The binder covered a patch on FAD assembly factor SdhE made up of loops and an adjoining helix, where small polar residues lay beside proline and leucine side chains.

Target sequence: MDYFNKTSLTKKLLYQSKNRGCKEIGLILGKFAEKFLANMDAANLADFALILNQNDIDIYDWITSKTAPPSHLNSKVMLQILSFDINNIEA

Starting nanobody (VHH) sequence: QLQLVESGGGLVQAGGSLRLSCTASGSVESMGWFRQGPGKEREFVAVINIRTGWTYYVDSVKGRFTISRDNAKNTLYLQMNSLKSEDTAVYYCAASRSRSALSFKYWGKGTRVTVSS

A model of the two together, with the target as the first chain:
Amino acid sequence: MDYFNKTSLTKKLLYQSKNRGCKEIGLILGKFAEKFLANMDAANLADFALILNQNDIDIYDWITSKTAPPSHLNSKVMLQILSFDINNIEA
Amino acid sequence: QLQLVESGGGLVQAGGSLRLSCTASGSVESMGWFRQGPGKEREFVAVINIRTGWTYYVDSVKGRFTISRDNAKNTLYLQMNSLKSEDTAVYYCAASRSRSALSFKYWGKGTRVTVSS
């Protein structure tokens, strides 16, 4: 992915992270994206895009350990999302 | 005070197998294995979410290592097959009492694995 396409994709993904129908998911994914998105490589950006295309109820159930994510979404970015501690925000 | 005690490390030939164990003294949300090779920074190996059974592995060990847990024994396992010299490291058990797997606050003292060529 060239530099121009990466910048456009990251702006789209940041917007998608923050603008969710569920406030809790928008807060979590928005804070996550603000912290990690700029440093993702092309493969991680693609994996993040796949996760952002899932519905809010499923994402919430994964983050709260109610259900496991499906195997086709089992990626480094998914690990990072599930490990993100919004209540212990670090500098 | 949560305590983690690892065991099962040792010397093994390349291509061989070894099983590490880690017993936790109390309840946890997630457990995982990390390792530190000579002259290297500590790196993630594998994690298991206790509630859902979800697992994730670093690419270099996928298909060779299996993380599992015996809830009755409160014990985490790492089955290591097809060992390579680059797997030589001190292996650390880690645990989280929060949903954040990468925010592991509790660590064992480690168990040494040496893979000879």

All structures and outcomes were computed, and none was measured experimentally. Numbering is sequential along each chain and follows no antibody scheme.

At the start, binder residues Asn49, Arg51 and Thr52 met the target loop around Ser65. The binder's Trp54, Thr55 and Tyr56 gathered around target Asn74, while its Phe44 and Leu102 rested on the target helix at Leu79 and Ser83, respectively. Each variant was compared with its parent sequence, the best design up to that point.

## Variant 1: position 56

The predicted outcome of changing Tyr56 to Thr was a large loss in engagement of the target. The tyrosine had lain against target Asn74, Ser75, Lys76 and Leu79 and hydrogen-bonded to the Lys76 backbone. With threonine, probably too short to span these residues, the binder could not be placed reliably. The change was dropped.

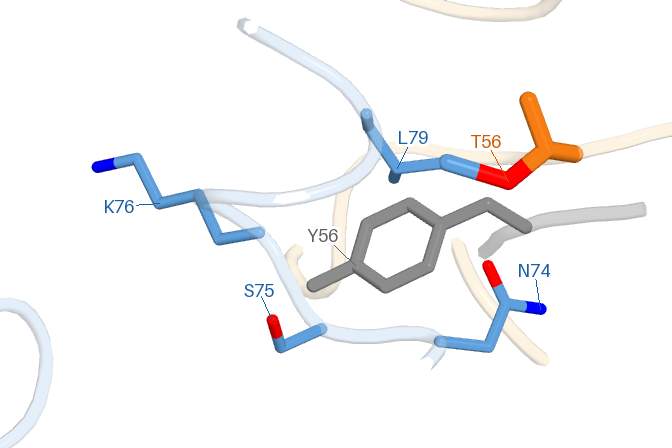
Binder Tyr56 (gray) to Thr (orange), with target Asn74, Ser75, Lys76 and Leu79 in blue. The close-ups each come from a single predicted structure, whose polar contacts are dashed; the text goes by what most predictions agree on, which may be fewer bonds.

## Variant 2: positions 54 and 100

When Trp54 to Val and Ser100 to Gln were applied, computed binding fell sharply. The tryptophan had covered target Ala68, Pro69, Asn74, Leu79 and Leu82 and hydrogen-bonded to Asn74, whereas the serine only grazed Leu82 and Phe84. No dependable complex emerged. Losing the large ring seemed the likelier cause, although the changes were not separated, and neither was kept.

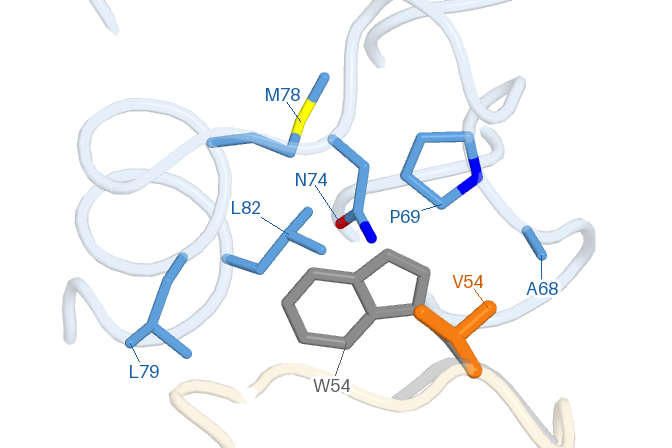
Trp54 to Val, overlaid on the parent pose, with target Ala68, Pro69, Asn74, Met78, Leu79 and Leu82.

## Variant 3: positions 100 and 102

With Ser100 to Ala and Leu102 to Met, the binder was predicted to bind more avidly. Alanine stayed in faint contact with target Phe84 but no longer brushed Leu82, and methionine rested on target Ser83 as leucine had. These small differences did not explain the gain. Both changes entered the parent sequence.

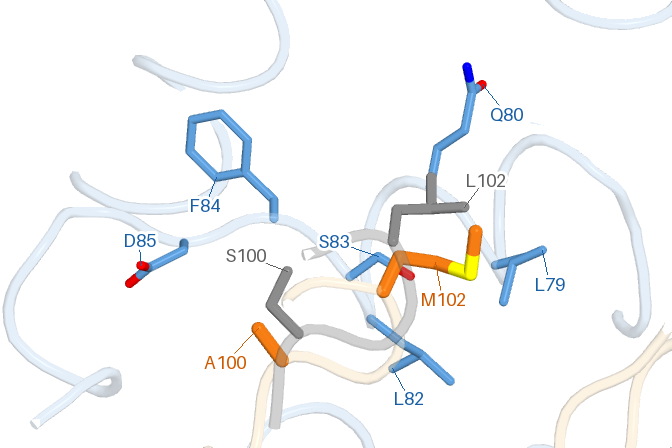
Ser100 to Ala and Leu102 to Met, with target Leu79, Gln80, Leu82, Ser83, Phe84 and Asp85.

## Variant 4: position 56

On adopting Tyr56 to Leu, the binder was expected to hold the target far more weakly. The tyrosine's contacts with target Asn74 through Lys76 and with Leu79 gave way to an uncertain pose. Leucine is hydrophobic but has neither a ring nor a hydroxyl, which suggested that nonpolar bulk alone was insufficient. Tyrosine was retained.

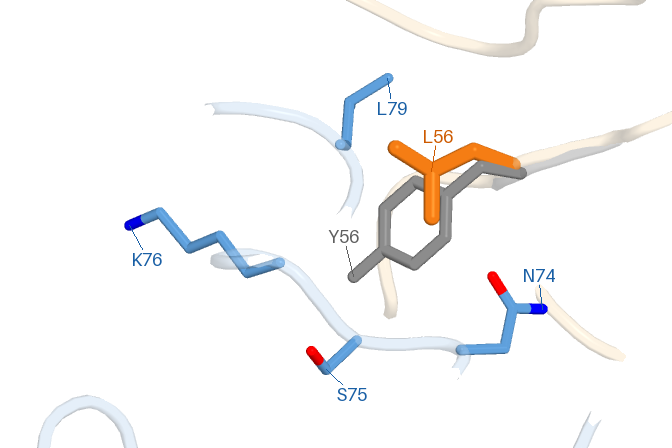
Tyr56 to Leu, overlaid on the parent pose, with target Asn74, Ser75, Lys76 and Leu79.

## Variant 5: position 51

Arg51 to Ser amounted to a setback for predicted binding. Arginine had leaned on target Ser65, which the new serine scarcely reached. As no salt bridge was involved, the advantage of arginine probably lay in its length. The parent sequence was unchanged.

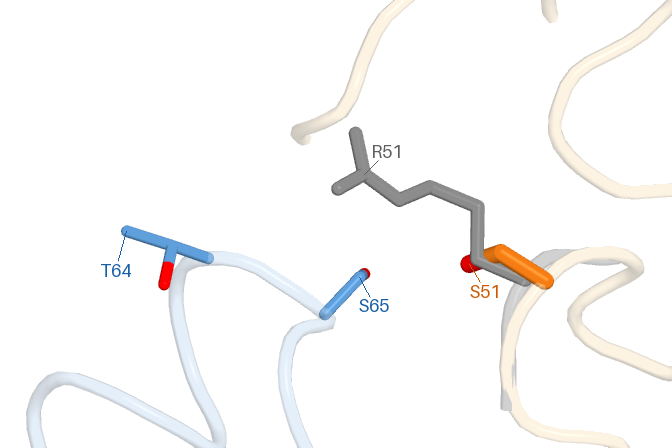
Arg51 to Ser, beside target Thr64 and Ser65.

## Variant 6: position 102

Swapping Met102 back to Leu left the design binding much like the parent sequence in the model. Methionine had contacted target Ser83, while leucine contacted both Leu82 and Ser83 and made a main-chain hydrogen bond with Leu82. Either hydrophobic residue appeared adequate, which pointed to Ser100 to Ala as the source of the gain in variant 3. Methionine stayed.

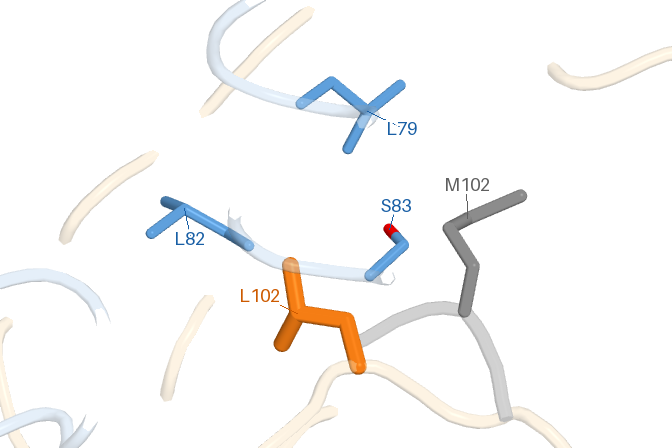
Met102 to Leu, beside target Leu79, Leu82 and Ser83.

## Variant 7: positions 49 and 55

The computed outcome of Asn49 to Tyr with Thr55 to Asp was a loss of engagement. Position 49 gave up its hydrogen bond to target Ser65, instead touching Leu82 and bonding to Ser83. Position 55 only skimmed target Asn74 before and after. Binder Trp54 gained contact with target Met78, but binder Tyr56 lost its contact with Asn74. The new interactions may not have repaid those lost, though neither change could be blamed alone. Both were discarded.

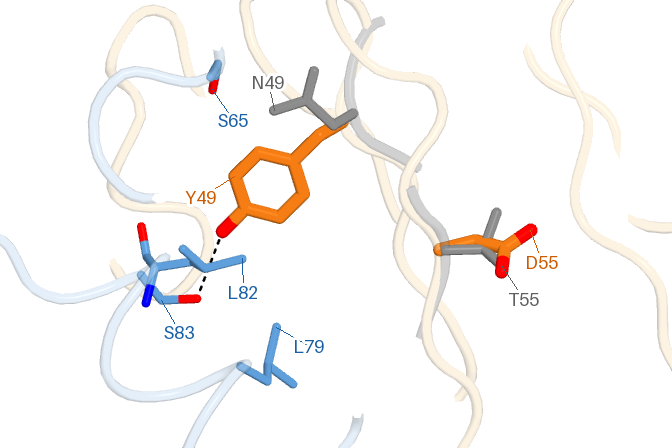
Asn49 to Tyr and Thr55 to Asp, with target Ser65, Leu79, Leu82 and Ser83.

## Variant 8: position 96

When Ser96 to Gly was applied, predicted binding went up. Neither residue made lasting contact with the target, yet binder Trp54 now reached target Met78, and binder Ala101 reached target Ser83. Glycine permits backbone angles that other residues disfavor, so it may have let the binder's loop settle more closely. The change was carried forward.

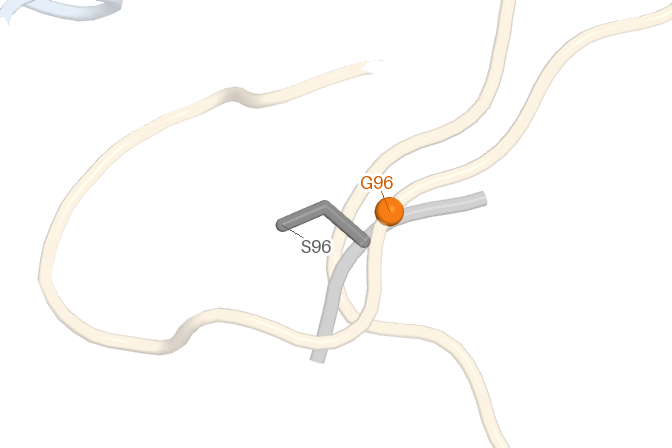
Ser96 to Gly, with no target residue near enough to be drawn.

## Variant 9: positions 51 and 101

With Arg51 to Tyr and Ala101 to Thr, the binder was expected to bind less avidly. Tyrosine preserved the contact with target Ser65. Threonine traded alanine's contacts with target Ser83 and Asp85 for a main-chain hydrogen bond to Leu82, while binder Met102 lost its own bond and packing with Leu82 and met target Leu79. The branched threonine may have shifted the loop, but its effect was not isolated. Neither change was kept.

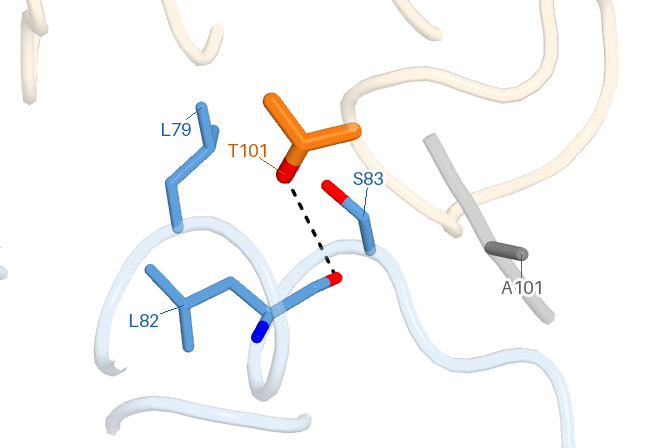
Ala101 to Thr, with the parent overlaid on the variant's pose, beside target Leu79, Leu82 and Ser83.

## Variant 10: positions 56 and 98

Once Tyr56 to Ala and Ser98 to Arg were introduced, the target was predicted to be held much more weakly. The serine had no consistent partner, whereas the tyrosine had bridged target Asn74 to Leu79 and bonded to the Lys76 backbone. The variant had no trustworthy pose. This matched the earlier replacements of Tyr56, although the arginine might also have contributed. The parent sequence stood.

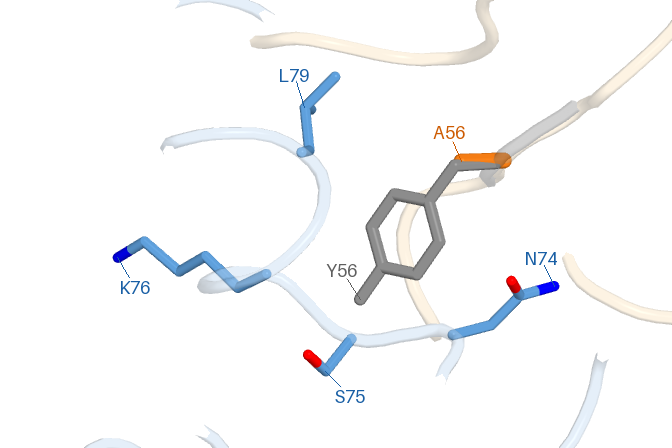
Tyr56 to Ala, overlaid on the parent pose, with target Asn74, Ser75, Lys76 and Leu79.

## Variant 11: position 54

Trp54 to Tyr was, in sum, a setback for modelled binding. Tyrosine still met target Pro69, Asn74 and Leu82 and hydrogen-bonded to Asn74, but missed Ala68, Met78 and Leu79. Binder Thr55 gained a backbone hydrogen bond to Asn74, while binder Ala101 and Met102 lost interactions at target Leu82 and Ser83. The smaller ring apparently covered too little of this largely nonpolar surface, and tryptophan remained.

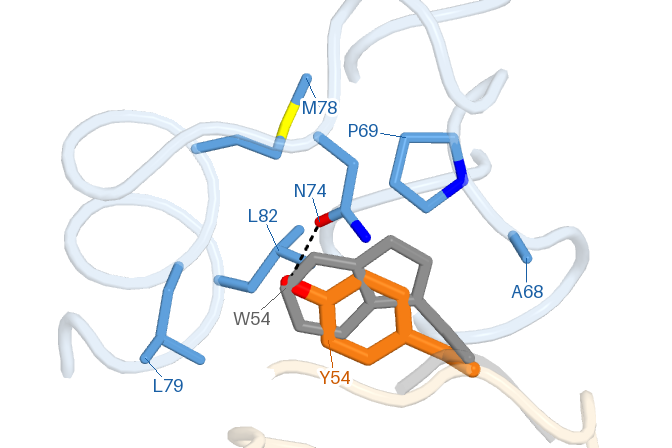
Trp54 to Tyr, among target Ala68, Pro69, Asn74, Met78, Leu79 and Leu82.

## Variant 12: position 100

Swapping Ala100 to Pro produced a stronger binder in the prediction. Alanine had only grazed target Ile63 and Phe84, whereas proline sat against Ser83, Phe84 and Asp85. Binder Ala101 exchanged its contacts with Ser83 and Asp85 for a main-chain hydrogen bond to target Leu82, and binder Met102 gained contact with target Leu79 and Ser83. The proline ring plausibly added surface while stiffening the loop in a suitable shape. This variant became the parent sequence.

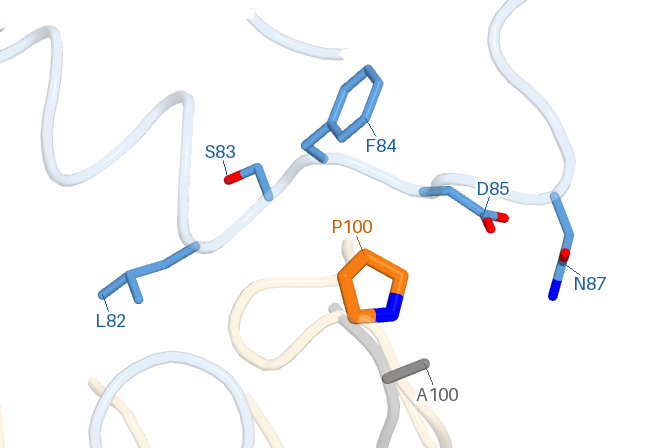
Ala100 to Pro, with target Leu82, Ser83, Phe84, Asp85 and Asn87.

## Variant 13: position 56

For Tyr56 to Ser, the predicted outcome was a severe loss of engagement. The tyrosine's packing and its bond to the target Lys76 backbone were replaced by no well-defined arrangement. Serine also has a hydroxyl, but without the ring it presumably lacked both reach and surface. The change was rejected.

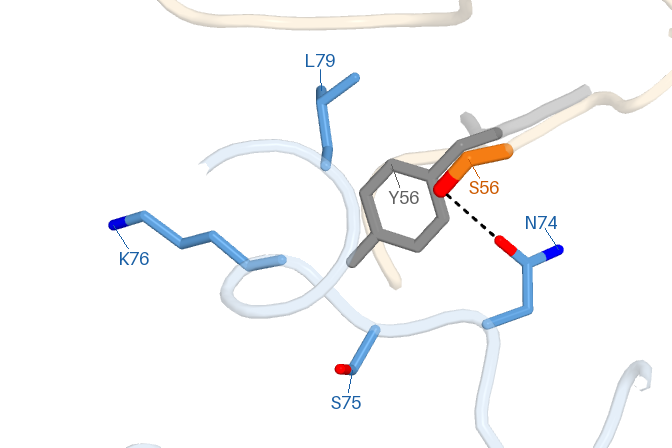
Tyr56 to Ser, with target Asn74, Ser75, Lys76 and Leu79.

## Variant 14: position 49

When Asn49 to Ile was applied, computed binding went down. The isoleucine side chain could not hydrogen-bond to target Ser65 and only brushed it and Leu82. Binder Val47 and Trp54 also lost contact with target Leu79 and Met78, respectively, and binder Ala101 lost its bond to Leu82. Together with variant 7, this suggested a preference for a compact polar partner for Ser65. Asparagine was retained.

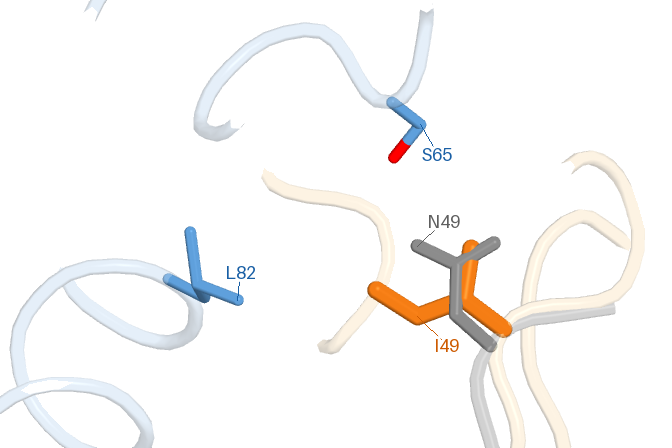
Asn49 to Ile, with target Ser65 and Leu82.

## Variant 15: positions 54 and 99

With Trp54 to Ile and Arg99 to Asn, the binder was predicted to bind far less avidly. The tryptophan had stretched from target Ala68 and Pro69 to the helix at Leu82, while the arginine hardly touched target Thr64. The variant could not be positioned with confidence. Isoleucine, like valine, probably could not replace the flat indole ring, though neither was tested alone. Both changes were dropped.

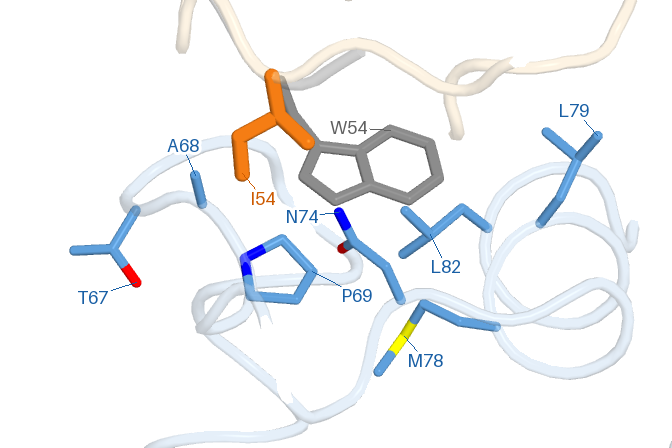
Trp54 to Ile, overlaid on the parent pose, with target residues including Ala68, Pro69, Asn74, Met78, Leu79 and Leu82.

## Variant 16: positions 52 and 55

On adopting Thr52 to Tyr and Thr55 to Glu, the binder was expected to hold the target much more weakly. Thr52 had fitted against target Ser65, Thr67 and Ala68, and Thr55 had lightly touched target Asn74. No reliable pose remained to show the new contacts. Tyrosine may have crowded the target loop, but an effect of the added charge could not be excluded. Neither change was kept.

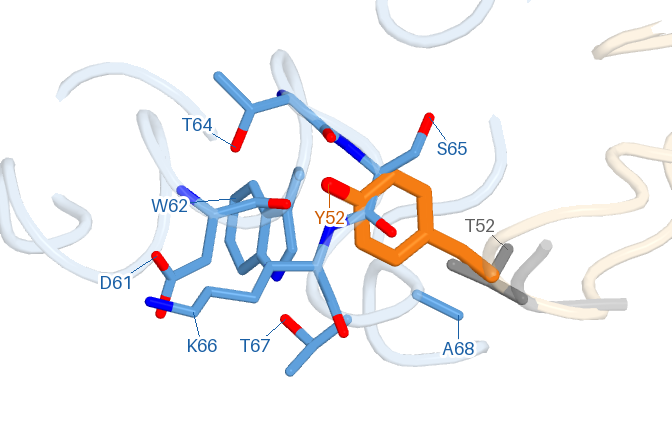
Thr52 to Tyr, overlaid on the parent pose, with target Asp61, Trp62 and Thr64 through Ala68.

## Resulting design and target preferences

Variant 12 was the best overall, with predicted binding far better than that of the start and a confidently modelled interface. Its net changes were Ser96 to Gly, Ser100 to Pro and Leu102 to Met.

Final sequence: QLQLVESGGGLVQAGGSLRLSCTASGSVESMGWFRQGPGKEREFVAVINIRTGWTYYVDSVKGRFTISRDNAKNTLYLQMNSLKSEDTAVYYCAAGRSRPAMSFKYWGKGTRVTVSS

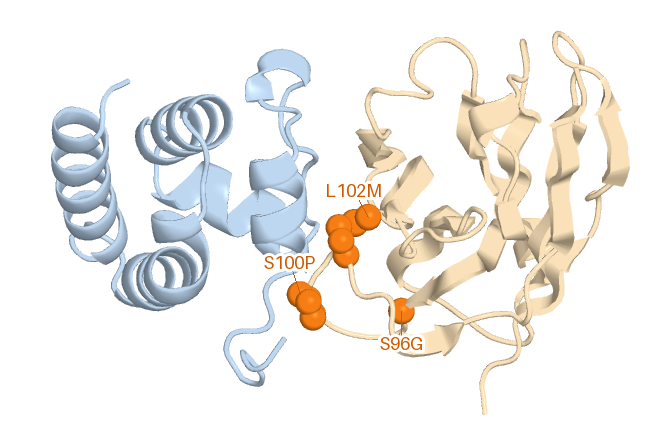
The whole final complex, with the target in pale blue, the binder in pale orange and side chains that differ from the start as orange spheres.

The predictions favored a binder built around aromatic residues: tryptophan at 54 to cover the nonpolar surface and bond to target Asn74, and tyrosine at 56 to lie against target Leu79 and reach the Lys76 backbone. Binder Phe44 and Val47 added hydrophobic packing on Leu79. At the target's Ser65 loop, they favored a compact hydrogen-bonding asparagine at 49, a long arginine at 51 and, less certainly, a small threonine at 52. Toward the end of the target helix, they favored proline at 100, probably alanine at 101, and a hydrophobic residue such as methionine or leucine at 102, with the binder backbone bonding to target Leu82 and glycine at 96 helping indirectly.

The predictions weighed most heavily against small or aliphatic replacements for the aromatic residues at 54 and 56. They also disfavored a smaller ring at 54, loss of the hydrogen bond to target Ser65, a short side chain at 51, and a bulky residue at 52 combined with an acidic one at 55.